# Substitutions in a minibinder against a LysR family regulator

The target was a DNA-binding transcriptional regulator of the LysR family, from Pseudomonadota.

Target sequence: MTDTLALFQVFVRVVEAGSFTRVAAEQNSSQPTVSRQIAALEEHLGARLFIRTTRKLTLTDDGRGFYDRARLALEAVSEAEEAVGRRRARPSGTLRLATPVVFGRLRVIPHLKAFFARYPGVSVDLVMNDGYADLIEEAIDLAIRSGAIPDTALIAKRIASTRRVVVASPAYLQGRSIPQHPRDLAGHNCVAFSRAAAAVHWPFDGPDGPLSHEVKGTFRTQNSEGTREAVMSGLGIGLLPIWHFTDEIETGRVVVLLAAFEPKPAPIHAVYPSRRLLPQKTRVMLDFLERQFARDPTLNPPEKHGATA

Starting binder sequence: MSPAEKRAMKREFERELLAKQRQLLRMVREQEARTGDRPLARRQAREVRMTFAQAKRLFWDLIDIL

Predicted starting complex, target first:
Amino acid sequence: MTDTLALFQVFVRVVEAGSFTRVAAEQNSSQPTVSRQIAALEEHLGARLFIRTTRKLTLTDDGRGFYDRARLALEAVSEAEEAVGRRRARPSGTLRLATPVVFGRLRVIPHLKAFFARYPGVSVDLVMNDGYADLIEEAIDLAIRSGAIPDTALIAKRIASTRRVVVASPAYLQGRSIPQHPRDLAGHNCVAFSRAAAAVHWPFDGPDGPLSHEVKGTFRTQNSEGTREAVMSGLGIGLLPIWHFTDEIETGRVVVLLAAFEPKPAPIHAVYPSRRLLPQKTRVMLDFLERQFARDPTLNPPEKHGATA
Amino acid sequence: MSPAEKRAMKREFERELLAKQRQLLRMVREQEARTGDRPLARRQAREVRMTFAQAKRLFWDLIDIL
Repeated sequence: MTDTLALFQVFVRVVEAGSFTRVAAEQNSSQPTVSRQIAALEEHLGARLFIRTTRKLTLTDDGRGFYDRARLALEAVSEAEEAVGRRRARPSGTLRLATPVVFGRLRVIPHLKAFFARYPGVSVDLVMNDGYADLIEEAIDLAIRSGAIPDTALIAKRIASTRRVVVASPAYLQGRSIPQHPRDLAGHNCVAFSRAAAAVHWPFDGPDGPLSHEVKGTFRTQNSEGTREAVMSGLGIGLLPIWHFTDEIETGRVVVLLAAFEPKPAPIHAVYPSRRLLPQKTRVMLDFLERQFARDPTLNPPEKHGATA
Repeated sequence: MSPAEKRAMKREFERELLAKQRQLLRMVREQEARTGDRPLARRQAREVRMTFAQAKRLFWDLIDIL
């Protein structure tokens, strides 16, 4: 009568707990009963969800795809129950959060202790990746992304903005001329952050308006931490979001160059799927991060409004 | 899984979801009767209906990949 939704719930719990026995204990049941429920689900679906040949709990490809979608669907049902006050109105569950690598390390993780103190029922599964993640295929509840957002079925909300600065270490600059114009970068080794092998162009906003300049160098990486470390190690000049630095600019460990040509600030977006209601766990994380970013000058630069059009 | 089997499974899930939705809407009406707060009851009912429509779509997408 109402067995199928319950079987989905058992499956999701088994995947998350990693143990049939633990789920049996949680439900005041037995391991054979949980195992039978999973077998019944597999028969009903006509698909195997777990690999049979190991002692460890391992999902098949079907099992992973099923889990990712079933979790989202069951969370939607749970959110409806919370909206009517059937359960206490505390956010709970596991939030799968995606961020760029350095951003996650420097601007997200440091705040999570305070977040967990306020929302002890929420757990965070953090995916740190500088590439694009398919939010639906990877079951990402919330992503933080910098730069252009592809035209997709995703909701994108701007939650911060960042300056991008041209920087080098003093060690690199020793014995070298200081660039006064972006064209002077042709005489320097530039550290490129790029996923493509194509020519790398840096944006600038100079006294005569916007311009773009090709840069060249001996080092290219798809990882922003690699870019940051290359600059800090004296390999060359880089263009990086200012939030990569906590105090290195103030202490002189890195020097800002071409300040008169600094590009316009870039947006940072929170991104999430458009075809479901925003769960409470996701809403409270989004609101929390917005609050934290508003207090961070590297993510909320002071406005220079006063006489703009 | 055949198209006919997928359709049958979707109908089964729809019945289960509708039963749960009716239960929650009944709770909303009972709360309204106790509190007299009609604007809240209307917001809660709308959220319940929207959430279940979304859950149904997610389950249907799930069945379609089988």

All structures and binding changes described here were computed, and none was confirmed by measurement.

## Gln31Val/Phe59Leu

Pairing Gln31Val in the binder's first helix with Phe59Leu in its second left predicted binding essentially unchanged, so the starting design remained the parent. Phe59 had packed against target Leu5, Phe8, Ala73 and Leu74, whereas the smaller leucine reached only Phe8 and Ala73. Val31 gave up the glutamine's faint contact with target Val84.

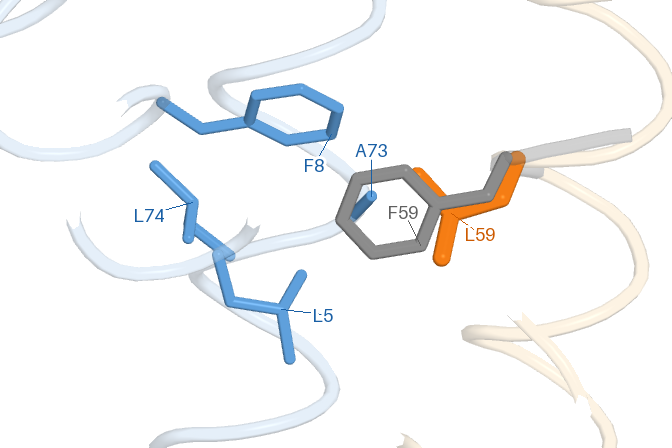
Binder Phe59Leu is shown with the old side chain gray, the new one orange, and target Leu5, Phe8, Ala73 and Leu74 blue. The close-ups each come from a single predicted structure, whose polar contacts are dashed; a bond that most other predictions lack is treated as absent in the text.

## Leu58Trp

Leu58Trp, in the second helix, had a neutral predicted effect and was not kept. Tryptophan rested on target Leu72 and Ala73 just as leucine had. Neither the larger ring nor some added packing along the binder's first helix brought an evident benefit.

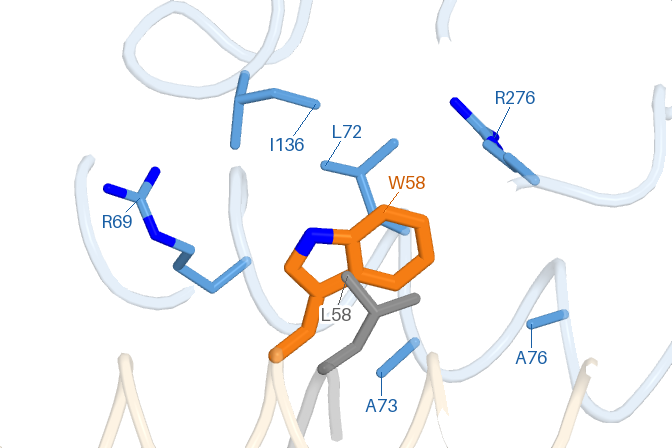
Binder Leu58Trp is shown near target Arg69, Leu72, Ala73 and Ala76.

## Asp61Ser

Predicted binding was about the same with Asp61Ser, and the parent was retained. Neither side chain at this second-helix position made a lasting target contact, which may explain why removing the charge mattered little.

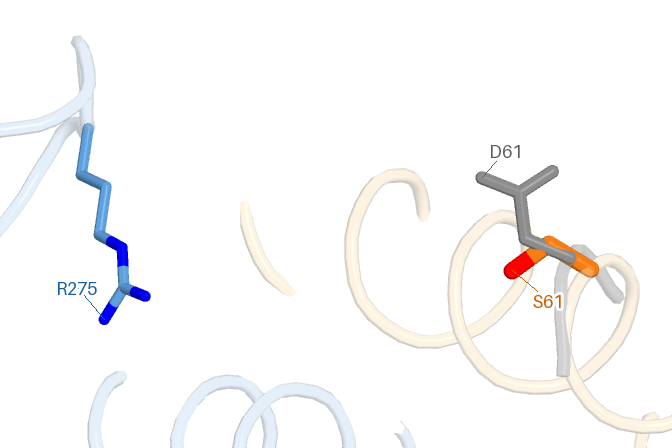
Binder Asp61Ser is shown with target Arg275.

## Leu24Lys/Ile65Glu

Leu24Lys/Ile65Glu was predicted neither to strengthen nor to weaken binding, and was set aside. In the first helix, Lys24 kept leucine's packing against target Glu81 and Val84, lost Ala80, and hydrogen-bonded to the Glu81 backbone. At the end of the second helix, Glu65 lay against target Arg69 as isoleucine had, forming no salt bridge despite their opposite charges.

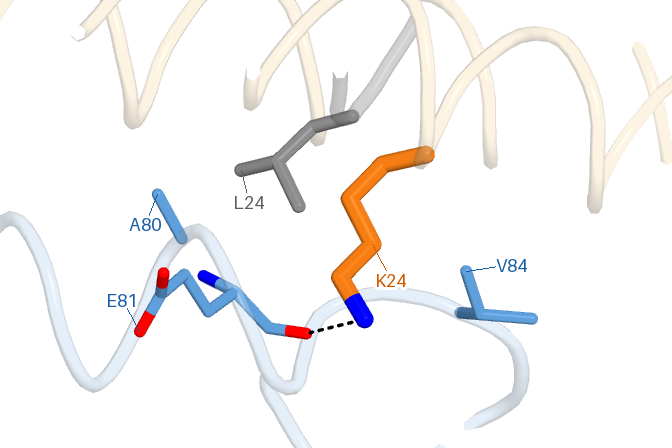
Binder Leu24Lys is shown beside target Ala80, Glu81 and Val84.

## Glu16Thr

With Glu16Thr in the first helix, predicted binding was effectively unchanged, and the parent stayed. Glutamate had hydrogen-bonded to target Thr4 and to the backbone of Thr4 and Leu5, while the shorter threonine only grazed Leu5. The contacts did not explain why this loss cost so little, although exposed hydrogen bonds generally compete with water.

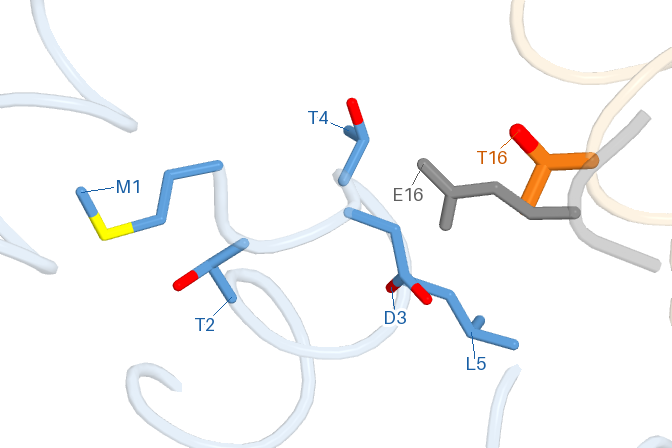
Binder Glu16Thr is shown near target Asp3, Thr4 and Leu5.

## Met9Leu/Phe13Val

The first-helix pair Met9Leu/Phe13Val was predicted to strengthen binding greatly, and this variant became the parent. Met9 had packed against target His44 and Leu45, and leucine kept only His44. Phe13 had rested on target Thr4 and Phe8, while valine merely brushed these and Leu5.

Meanwhile, binder Glu16, Leu17 and Lys20 all gained packing against target Leu5. Less bulk may have let the helix settle more favorably, though neither substitution could be credited alone.

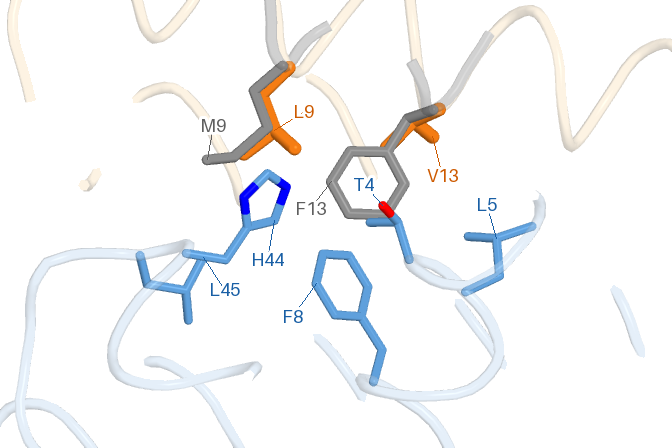
Binder Met9Leu/Phe13Val is shown with target Thr4, Leu5, Phe8, His44 and Leu45.

## Val48Gly/Leu58Tyr

The second-helix pair Val48Gly/Leu58Tyr was predicted to destabilize the complex severely and was dropped. Tyr58 preserved leucine's packing on target Leu72 and Ala73. Val48 had lightly touched target Ala80 and Val84, and glycine grazed only Ala80. These small differences did not account for the outcome. Since position 58 had tolerated tryptophan, glycine's poor helix propensity was a plausible but unproven cause.

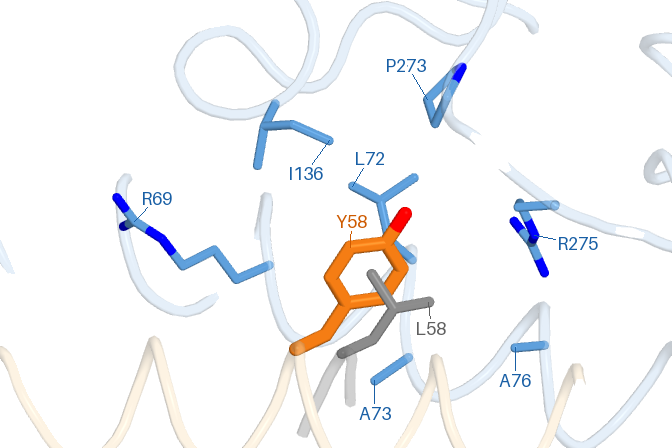
Binder Leu58Tyr is shown near target Arg69, Leu72, Ala73 and Ala76.

## Leu17Phe/Phe59Asp

Leu17Phe/Phe59Asp, which altered both helices, sharply reduced predicted binding and was discarded. In the parent, Leu17 touched target Leu5, and Phe59 covered Leu5, Phe8, Ala73 and Leu74. The variant could not be placed reliably on the target, so its contacts were unknown. Burying aspartate's charge in that nonpolar patch would probably be costly, but crowding by Phe17 may also have contributed.

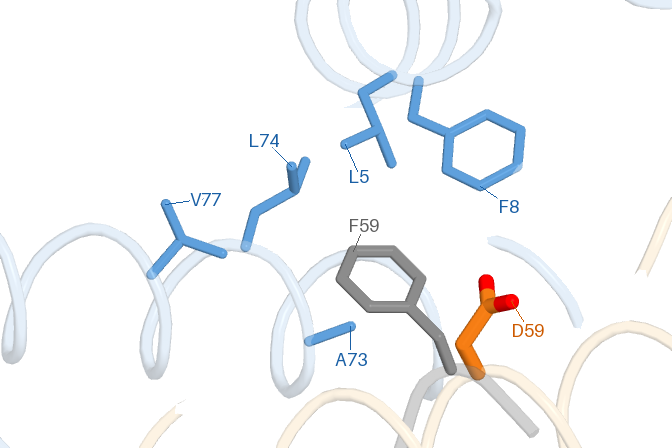
Binder Phe59Asp is shown with target Leu5, Phe8, Ala73, Leu74 and Val77.

## Leu9Tyr

The predicted effect of Leu9Tyr, in the first helix, was negative, so leucine stayed. Tyrosine kept the contact with target His44 and added Thr4 and Phe8, but binder Glu12 lost its hydrogen bond to His44. The ring may have crowded this end of the interface, at a cost that its extra packing did not repay.

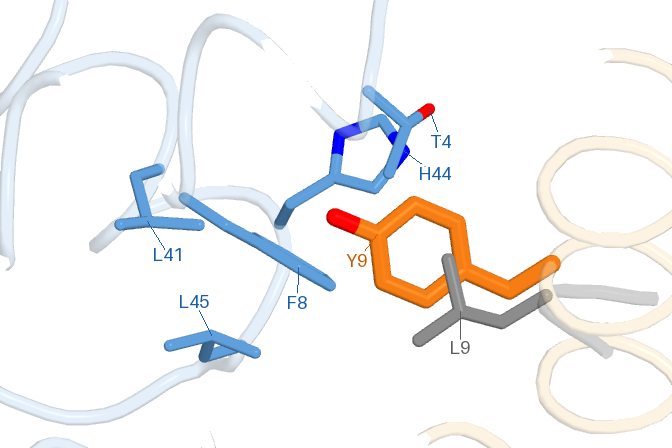
Binder Leu9Tyr is shown among target Thr4, Phe8, Leu41, His44 and Leu45.

## Ile65His

Ile65His, at the end of the second helix, improved predicted binding and was carried forward. Histidine retained isoleucine's packing against target Arg69 and added a hydrogen bond to it, while binder Asp61 formed a salt bridge with the same arginine. A neutral histidine can both pack against arginine and accept its hydrogen bond. The resulting polar network, which Glu65 had not produced, probably explained the gain.

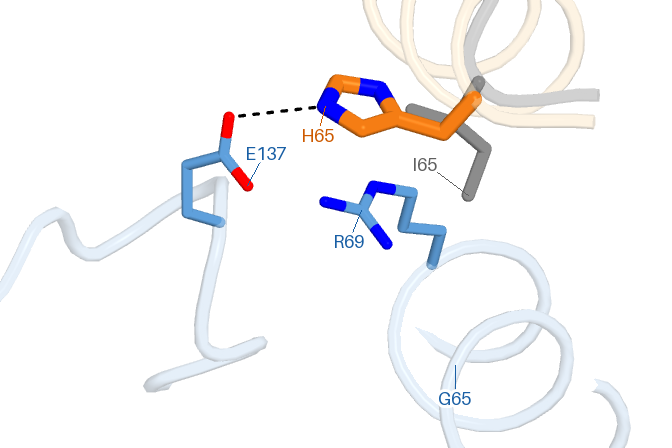
Binder Ile65His is shown with target Gly65, Arg69 and Glu137.

## Val13Leu/Phe59Ile

Val13Leu/Phe59Ile, spanning both helices, was predicted to weaken binding and was not adopted. Leu13 packed against target Thr4, Leu5 and Phe8, which valine had only skimmed. Ile59 held on to target Ala73 but lost Leu5, Phe8 and Leu74. Either thinner coverage of this hydrophobic patch or renewed bulk at position 13 could have been responsible.

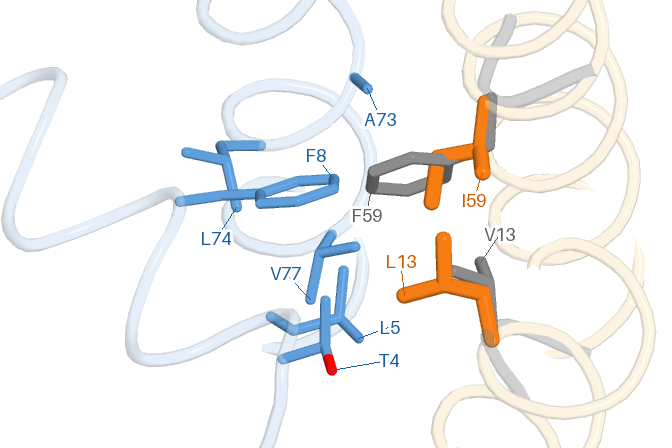
Binder Val13Leu/Phe59Ile is shown with target Thr4, Leu5, Phe8, Ala73 and Leu74.

## Gln44Val/Phe52Met

Gln44Val/Phe52Met, in the second helix, was predicted to stabilize the complex, and the variant became the parent. Gln44 had made only glancing contact with target Ala83 and Val84, whereas valine packed against Val84. Met52 kept phenylalanine's contact with target Ala80 but not Val77. Binder Leu24 also gained packing on target Val84, and binder Glu47 on Ala83. A closer nonpolar fit around Val84 may have helped, although the substitutions were not tested separately.

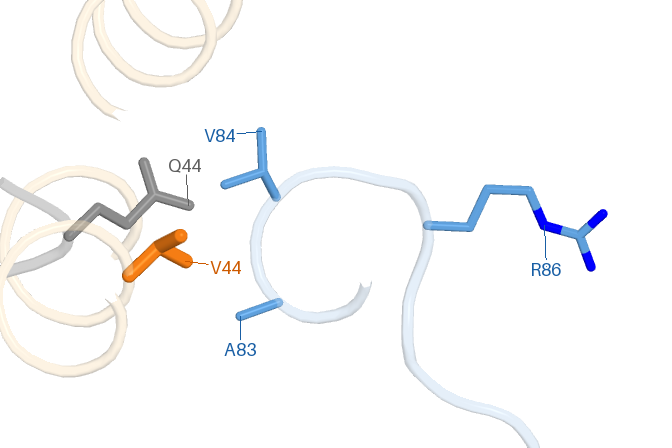
Binder Gln44Val is shown beside target Ala83, Val84 and Arg86.

## Leu62Phe

Predicted binding was greatly reduced by Leu62Phe in the second helix, and the parent was kept. Leucine had fitted against target Phe66, Arg69 and Ala70, and phenylalanine lost Ala70. Binder His65 also lost its hydrogen bond to Arg69, while binder Leu66 and Glu47 lost their packing on target Leu45 and Ala83, respectively. The rigid ring was probably too large for the site and displaced its neighbors.

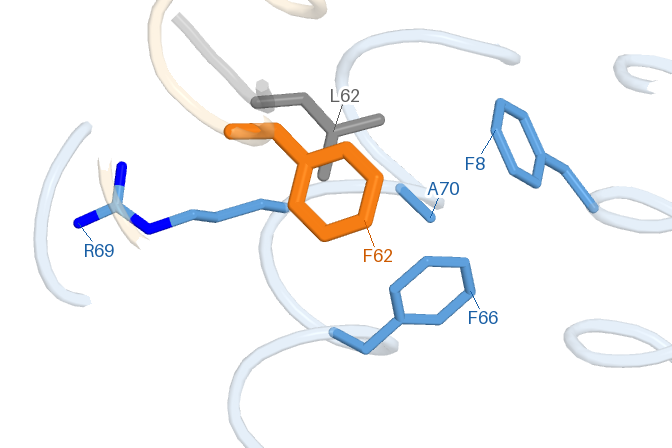
Binder Leu62Phe is shown among target Phe8, Phe66, Arg69 and Ala70.

## Val48Arg/His65Asn

Val48Arg/His65Asn, in the second helix, had a strongly negative predicted effect and was rejected. Where valine had made only light contact, Arg48 hydrogen-bonded to the backbone of target Ala80 and packed on Val84. However, binder Leu24, Glu47 and Thr51 lost packing on target Val84, Ala83 and Ala76, respectively. Asn65 still touched target Arg69 but lacked histidine's hydrogen bond. Crowding by Arg48, the missing bond, or both may have caused the decline.

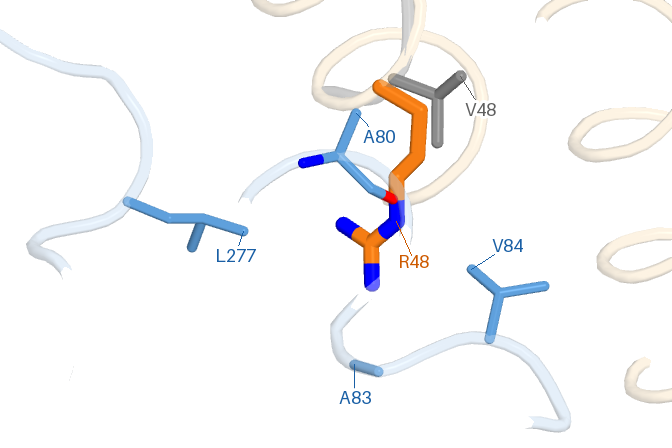
Binder Val48Arg is shown near target Ala80, Ala83 and Val84, with the old binder overlaid on the new pose.

## Met9Leu/Phe13Val/Gln44Val/Phe52Met/Ile65His

The highest-ranked design combined these substitutions, and its predicted binding was greatly improved over that of the starting binder.

Final binder sequence: MSPAEKRALKREVERELLAKQRQLLRMVREQEARTGDRPLARRVAREVRMTMAQAKRLFWDLIDHL

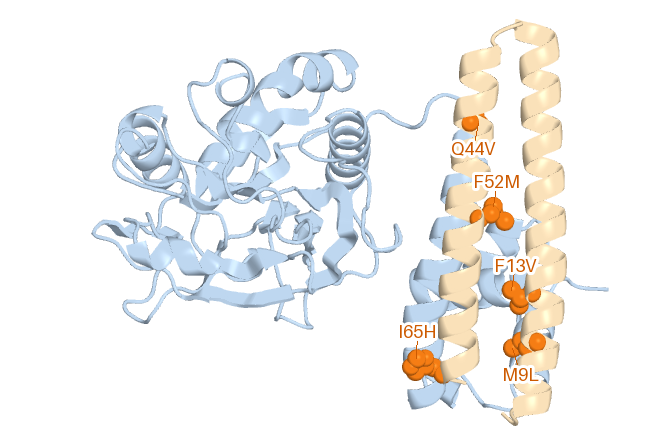
The whole final complex is shown with the target pale blue, the binder pale orange, and side chains that differ from the start as orange spheres.

## What the predictions favored

The predictions favored a largely hydrophobic interface with closely fitted side chains. Binder Phe59 covered target Leu5, Phe8, Ala73 and Leu74, although leucine was tolerated there in one pair. Position 62 suited leucine against target Phe66, Arg69 and Ala70, while position 58 accepted leucine or tryptophan. Binder Leu24, Val44 and Met52 supplied nonpolar packing around target Ala80 and Val84, and the compact pair Leu9 and Val13 was preferred in the first helix.

Among polar contacts, the favored arrangement placed binder His65 and Asp61 on target Arg69. Binder Glu12 hydrogen-bonded to target Thr4 and His44, and binder Lys20 paired with target Glu81, whereas the hydrogen bonds of binder Glu16 appeared dispensable in the starting design.

The predictions disfavored the aromatic rings tried at binder positions 9 and 62. With less certainty, because these came in pairs, they also argued against glycine or arginine at 48, aspartate or isoleucine at 59, and asparagine at 65. Overall, they favored side chains that fitted without disturbing their neighbors over those that simply touched more of the target.